Researcher: An asparagine in a loop, followed by a pair of valines, marks the site on our target, a DUF3277 family protein.

The target sequence is MQSMTTYDAKEVSTIIDNVVQFGFQDGDMVSFSKDNSYIEVQTDAQGQSSAAKNNDNLGTFTINLSQNSPCNKQLMALANGRKEFAISVTHSTEKAWASKAYIEKTPDGSFGKGVPTRSYTIKALDYKHEYN

The starting nanobody is DVQLVESGGGLVQAGGSLRLSCAASGFTIGDYNMYWGRQAPGKGREWVSGILDRNGEIYYADSVKGRFTISRDNAKNTLYLQMNNLKPEDTALYYCARVSTKEGTGLYWGQGTQVTVSS

Predicted starting complex, target first:
Amino acid sequence: MQSMTTYDAKEVSTIIDNVVQFGFQDGDMVSFSKDNSYIEVQTDAQGQSSAAKNNDNLGTFTINLSQNSPCNKQLMALANGRKEFAISVTHSTEKAWASKAYIEKTPDGSFGKGVPTRSYTIKALDYKHEYN
Amino acid sequence: DVQLVESGGGLVQAGGSLRLSCAASGFTIGDYNMYWGRQAPGKGREWVSGILDRNGEIYYADSVKGRFTISRDNAKNTLYLQMNNLKPEDTALYYCARVSTKEGTGLYWGQGTQVTVSS
Repeated sequence: MQSMTTYDAKEVSTIIDNVVQFGFQDGDMVSFSKDNSYIEVQTDAQGQSSAAKNNDNLGTFTINLSQNSPCNKQLMALANGRKEFAISVTHSTEKAWASKAYIEKTPDGSFGKGVPTRSYTIKALDYKHEYN
Repeated sequence: DVQLVESGGGLVQAGGSLRLSCAASGFTIGDYNMYWGRQAPGKGREWVSGILDRNGEIYYADSVKGRFTISRDNAKNTLYLQMNNLKPEDTALYYCARVSTKEGTGLYWGQGTQVTVSS
């Protein structure tokens, strides 16, 4: 690939506990990040700097579903049961995944004139992220 | 040896109907979450419909609700997609998928069957 390609959000597949996710809210449907830096840099009181490697693989996924998504039932059950599950977010160019993840808490709720968002924060113990 | 083989695609006029089949071998179709996806030429893949293994819960993308129906026949180990009131924007390669349980992520894909809707 020698040039920029057109991005299409429909190319993103999100799978949680073997269930493909549908019914995302407008805007950012899913995001993912590693929680901690690979390298921790410290500077002491005399201005000397050192670096240490961070070996943890903690990561965070955020899933933004419409309140009327059929997937909310499954995600609420995972949250309330404190169940460990696998998650993957896959696009043709990159993938983020974990085999040991938990929903941190049930989403904040609201009801109003428009269809509100239900946001889930998923904490991963073995977060991985690669370009294909 | 997991295999998924789609069939039933073809050329159809707008407003027409087709039924796609996905014959599964190497596993029991009712034990897994099964999905239909599609990919239009030069476009990304999109999910169309799914049916869950245990309770038979069914999901549809908004673009196909009311027109497409997913079903399975456990005796024939076959997944179906009944497509009614087809539109030109439904033109795509349709493939079925089984969610892989290995390492907690991933999908097994069929090779797909082409559906072309002419106006």

Numbering is sequential along each chain, with no antibody scheme. How do they meet?

Modeller: All structures and binding effects here are computed, and however plausible, none is measured. In the binder's CDR1, N33 hydrogen-bonds to the backbone of that asparagine, target N18, while Y35 rests against target V19 and V20 and bonds to the V20 backbone. Framework W47 and CDR2 residues L52 and Y59 cover the same loop. CDR3 reaches target I15, N18, S88 and W97.

Researcher: Rate the binder edits N33L, Y35L and T101Y together: do they help, hurt or do nothing?

Modeller: They hurt predicted binding badly. Leucine side chains cannot make the hydrogen bonds that binder N33 and Y35 offer the target backbone, while T101 only grazes target N18. The variant has no reliable pose, and no edit can be singled out.

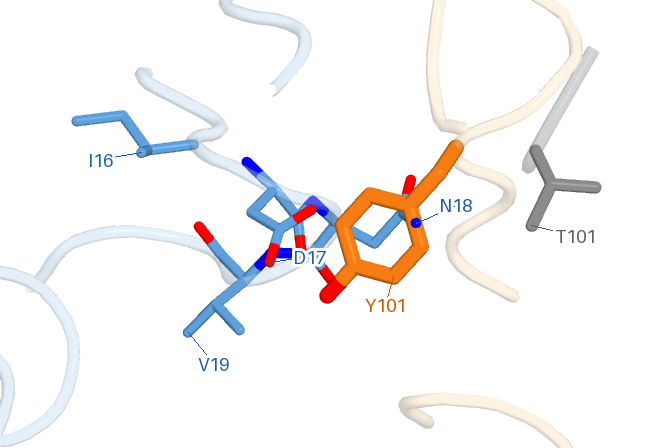
T101Y overlaid on the starting pose near target D17 and N18, with the old side chain gray, the new one orange and target residues blue. Throughout, dashed lines are the polar contacts of just the one model drawn; some don't hold up in repeat predictions, and the text doesn't count them.

Researcher: Do Y35G, Y59F and S100D weaken binding?

Modeller: Yes, predicted binding falls sharply, leaving the pose unresolved. Glycine removes the ring lying on target V19 and V20, phenylalanine drops the hydroxyl from a ring near target F22 and P70, and aspartate adds charge beside target N18. Any could contribute.

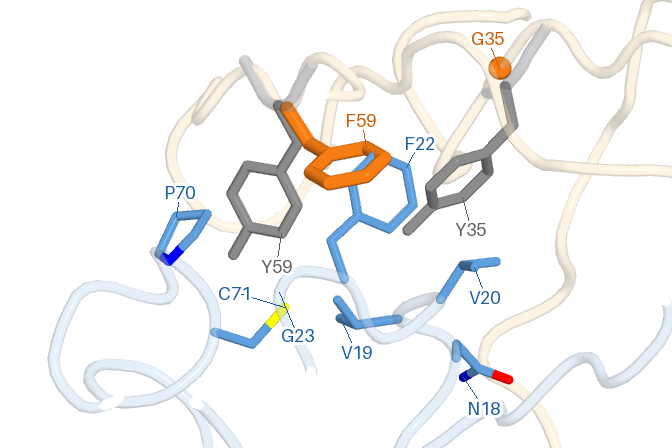
Y59F and Y35G overlaid on the starting pose, with target V19, V20, F22 and P70.

Researcher: Imagine only Y35N differs from the start. How does affinity compare?

Modeller: It is predicted to be far lower, with no dependable pose. Asparagine can hydrogen-bond, but is probably too short to reach the target V20 backbone and too polar to replace a ring against valines.

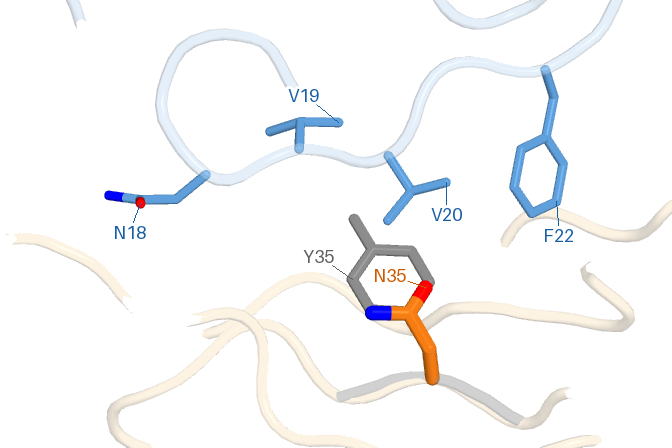
Y35N overlaid on the starting pose beside target V19 and V20.

Researcher: Does Y35V with G50Y leave affinity intact?

Modeller: No, predicted affinity drops steeply, and no trustworthy pose emerges. Valine is hydrophobic but lacks tyrosine's reach and hydroxyl. Binder G50 has no stable target contact, and a ring there evidently fails to compensate.

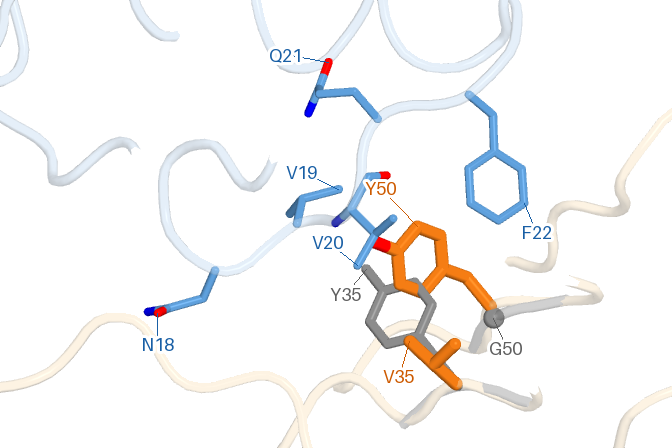
Y35V and G50Y overlaid on the starting pose near target V20, Q21 and F22.

Researcher: Would the G106I variant bind better or worse than the start?

Modeller: Better, in the prediction, so it becomes the incumbent, the best design so far. Glycine skims target I15, whereas isoleucine holds no steady contact. Binder E46 gains packing against target K10, and binder T105 leaves target S88 and W97. The less flexible residue may act indirectly by reshaping CDR3.

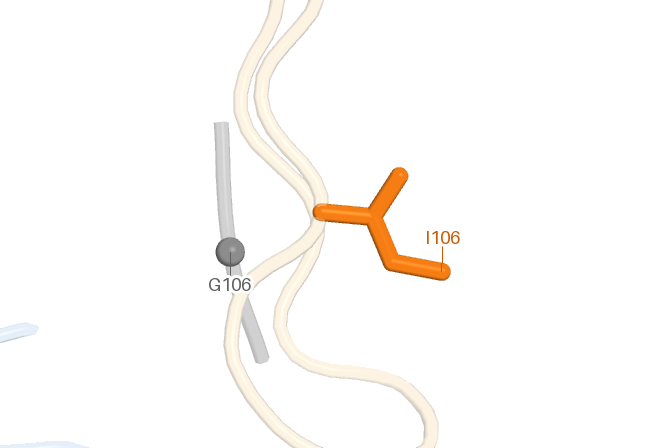
G106I, with no target residue close enough to draw.

Researcher: Is binding lost with T101D and T105F?

Modeller: Yes, predicted binding declines. In the incumbent, T101 sits against target I15 and A86 and hydrogen-bonds to N18, which aspartate hardly reaches. At binder 105, phenylalanine trades target I15 for a patch including S88, K95 and W97. That broader packing apparently cannot offset the losses.

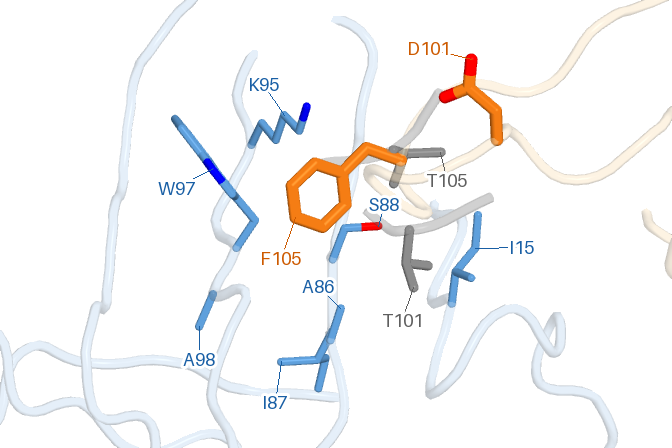
T105F and T101D with target I15, A86, S88 and W97.

Researcher: How do you rate Y35M, V99L and T101P?

Modeller: They hurt modelled binding severely, and the binder cannot be placed reliably. Methionine cannot reproduce tyrosine's bond to target V20, proline lacks threonine's hydrogen-bond donors beside target N18, and leucine enlarges the side chain against target I15. Their effects are inseparable here.

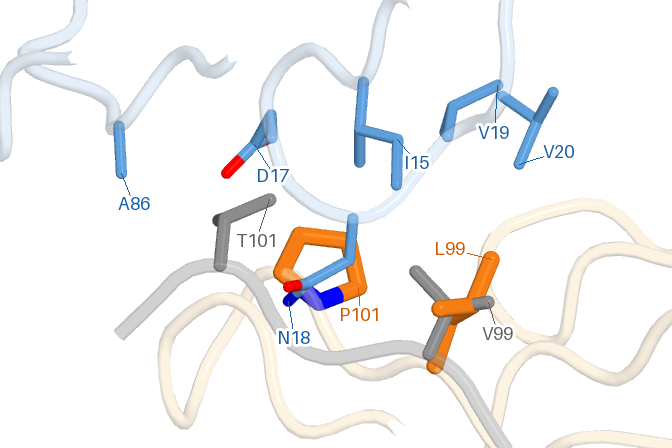
T101P and V99L overlaid on the incumbent's pose near target I15, N18 and A86.

Researcher: Do Y35W, L52F and L107E weaken binding?

Modeller: Yes, greatly, according to the prediction, which yields no credible pose. Larger rings may crowd the target loop at V19 and V20, and glutamate brings charge where binder L107 brushes the hydrophobic target I15.

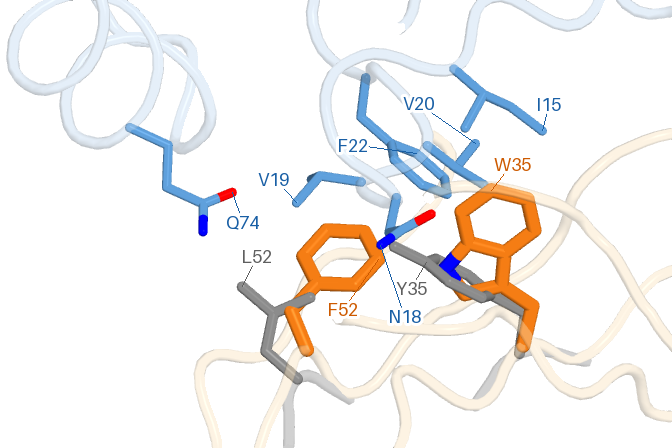
Y35W and L52F overlaid on the incumbent's pose near target V19, V20 and F22.

Researcher: Imagine the incumbent with only V99S. How does its affinity compare?

Modeller: Expected affinity is much lower, and the pose is uncertain. Binder V99 nestles against target I15 and N18. Serine is smaller and polar, so this isolated edit suggests that nonpolar packing matters there.

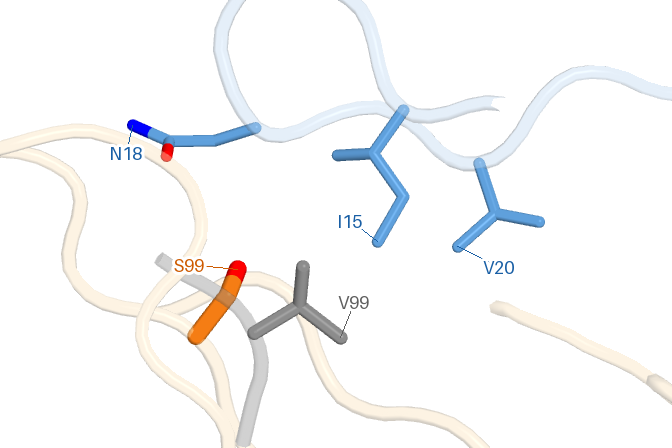
V99S overlaid on the incumbent's pose beside target I15, N18 and V20.

Researcher: Do T101F, G104D and T105Y leave affinity intact?

Modeller: No, computed affinity plunges. Phenylalanine removes the hydroxyl of binder T101, a partner of target N18. Aspartate may constrain the loop at a glycine with no steady contact, and tyrosine adds bulk by target I15. Without a reliable pose, the cause stays open.

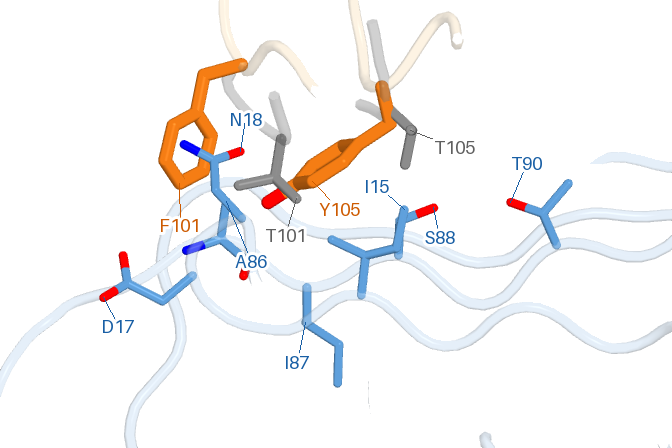
T105Y and T101F with target I15, N18, A86 and S88.

Researcher: Would T105P alone bind better or worse than the incumbent?

Modeller: Worse, as modelled. Threonine contacts target I15, whereas proline lies against target S88, K95 and W97. The earlier phenylalanine makes a similar move, suggesting that this position serves better near I15, though proline also restricts the backbone.

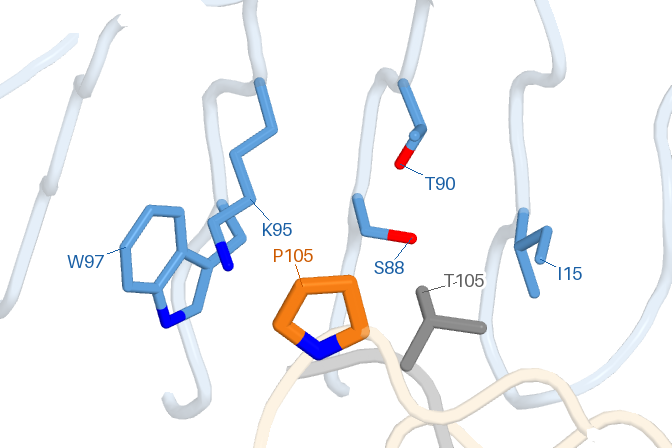
T105P with target I15, S88, K95 and W97.

Researcher: Is binding lost with G104P?

Modeller: No, predicted binding improves, and G104P joins G106I in the incumbent. Proline meets target W97 where glycine has no lasting contact. Binder E103 also reaches W97 and forms a salt bridge with target K128, albeit near the like-charged D126. These gains, perhaps with a stiffer loop, seem to outweigh contacts lost at target K10, E11 and F22.

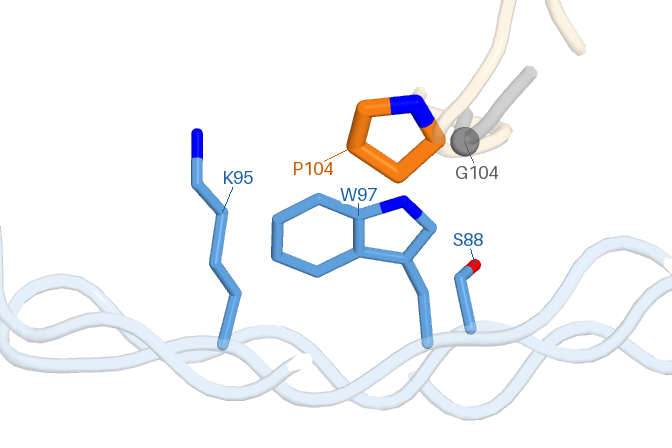
G104P with target S88, K95 and W97.

Researcher: Rate E103N with T105Y: helpful, harmful or neutral?

Modeller: Helpful for predicted binding, and both carry forward. Asparagine gives up glutamate's salt bridge and W97 contact but escapes target D126, touching target A86 and hydrogen-bonding to S88, S99 and the A98 backbone. Tyrosine keeps threonine's contacts with target I15 and S88, spreads over D17, N18 and A86, and bonds to the N18 backbone. Binder N33 and S100 also gain bonds to N18. Either edit could drive the improvement.

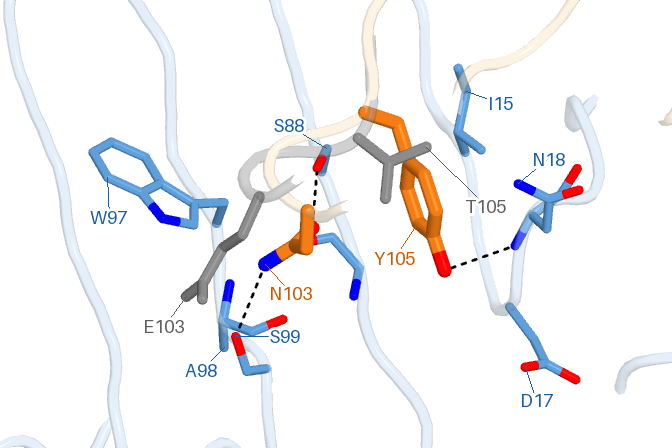
T105Y and E103N with target I15, N18, S88, A98 and S99.

Researcher: Do D53K, N55D and I106T weaken binding?

Modeller: No, they strengthen it in the prediction, making this design the incumbent. None of the replaced residues steadily touches the target, and afterwards only binder K53 grazes target N18. The contacts do not explain the gain.

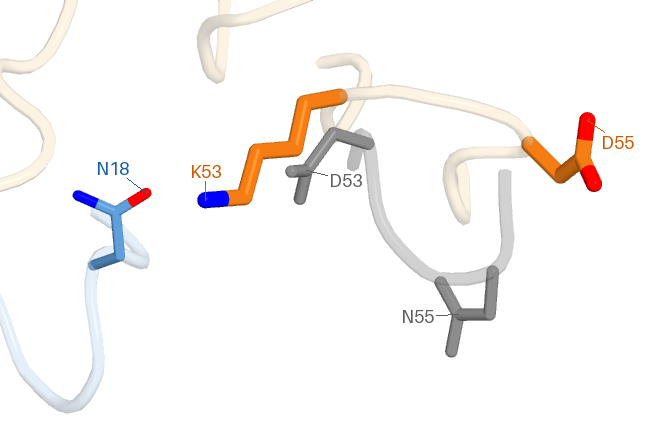
D53K and N55D with target N18.

Researcher: Imagine adding N33Y, N103Q and Y105G. What happens to affinity?

Modeller: Predicted affinity is far lower, and the pose shifts. Binder 33 exchanges its hydrogen bonds to target N18 for packing against V19. Glutamine, just a methylene longer than asparagine, loses the network around target S88 and S99. Glycine retains only the backbone bond to S88. Binder L52 and Y59 also leave target V19, and new framework contacts do not rescue the design.

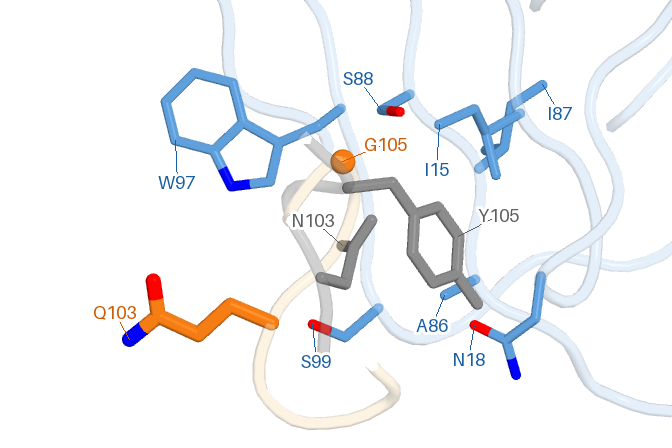
Y105G and N103Q with target I15, N18, S88 and S99.

Researcher: Does Y59L leave affinity intact?

Modeller: Yes, predicted affinity is about the same, and the incumbent keeps Y59. Leucine loses target V19 but still meets F22 and P70, so a smaller hydrophobic side chain seems sufficient.

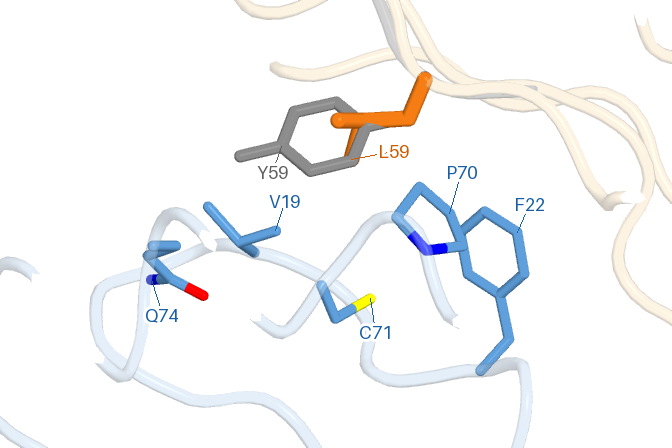
Y59L with target V19, F22 and P70.

Researcher: Would Y35F with N103D bind better or worse?

Modeller: Worse than the incumbent, by prediction. Phenylalanine covers target V19 and V20 but lacks the hydroxyl for the backbone bond. Aspartate rests on target W97 and loses asparagine's hydrogen bonds, plausibly because its charged side chain cannot donate any. Bonds from binder N33 and S100 to target N18 also go. Either edit may be responsible.

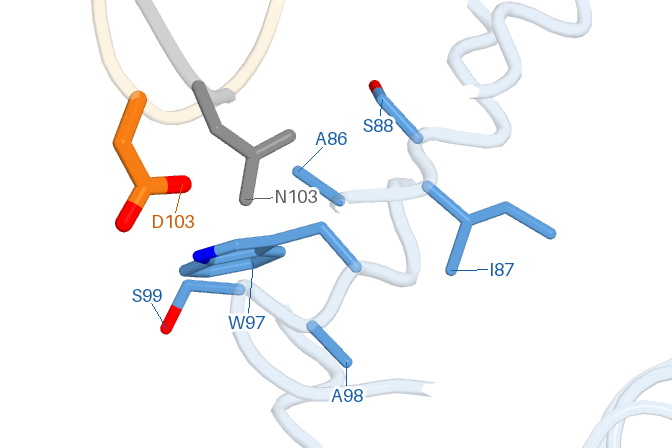
N103D with target S88, W97, A98 and S99.

Researcher: Is binding lost with Y35P, E57V and Y105P?

Modeller: Yes, modelled binding declines steeply and the binder shifts. Proline at 35 scarcely reaches target V20. Proline at 105 keeps target I15, A86 and the backbone bond to S88, but loses D17 and N18. Valine at 57 gives up only a faint contact with target K73. Other hydrogen bonds to target N18 and S88 disappear too, suggesting that the disruption spreads.

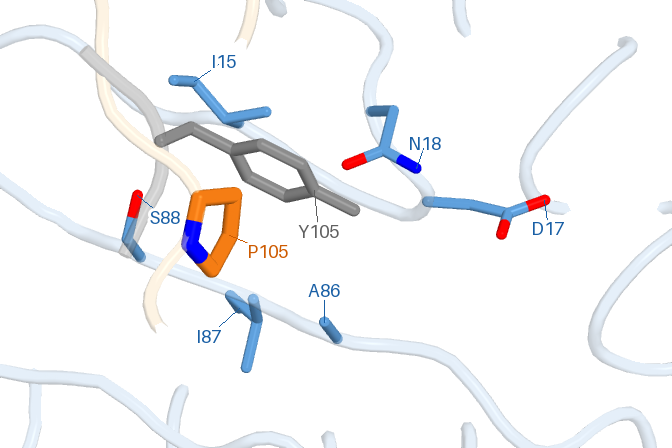
Y105P with target I15, D17, N18, A86 and S88.

Researcher: Which design is best overall?

Modeller: The one carrying D53K, N55D, E103N, G104P, T105Y and G106T, the last by way of isoleucine. It is predicted to bind far better than the start, with a confidently modelled interface.

Its sequence is DVQLVESGGGLVQAGGSLRLSCAASGFTIGDYNMYWGRQAPGKGREWVSGILKRDGEIYYADSVKGRFTISRDNAKNTLYLQMNNLKPEDTALYYCARVSTKNPYTLYWGQGTQVTVSS

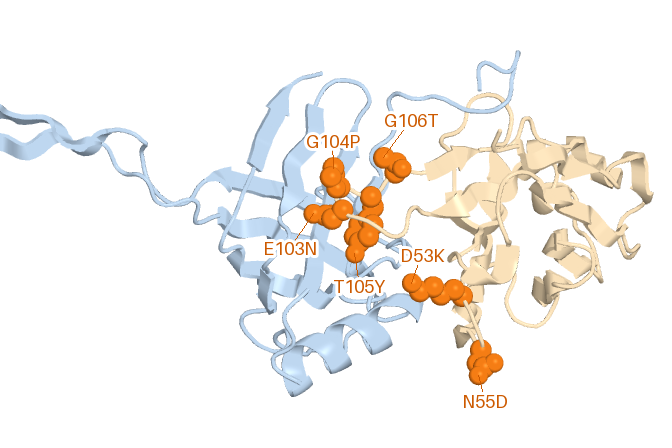
The final complex, with the target pale blue, the binder pale orange and side chains that differ from the start as orange spheres.

Researcher: What does this target want from a binder?

Modeller: The predictions favor hydrophobic cover over target I15, V19, V20 and F22, combined with hydrogen bonds to the backbone at N18 and V20. Single edits support tyrosine at binder 35, valine at 99, and proline at 104 against target W97. Combined edits point to asparagine at binder 33 for target N18, asparagine at 103 for target S88 and S99, and tyrosine at 105 spanning the target's loop and strands. Binder W47 and L52 add packing, though neither is tested alone, and position 59 accepts tyrosine or leucine.

The predictions argue against replacing binder Y35, since every design that does so fares worse, and against serine at 99 or proline at 105. They also caution against trading hydrogen bonds around target N18 for broader packing elsewhere.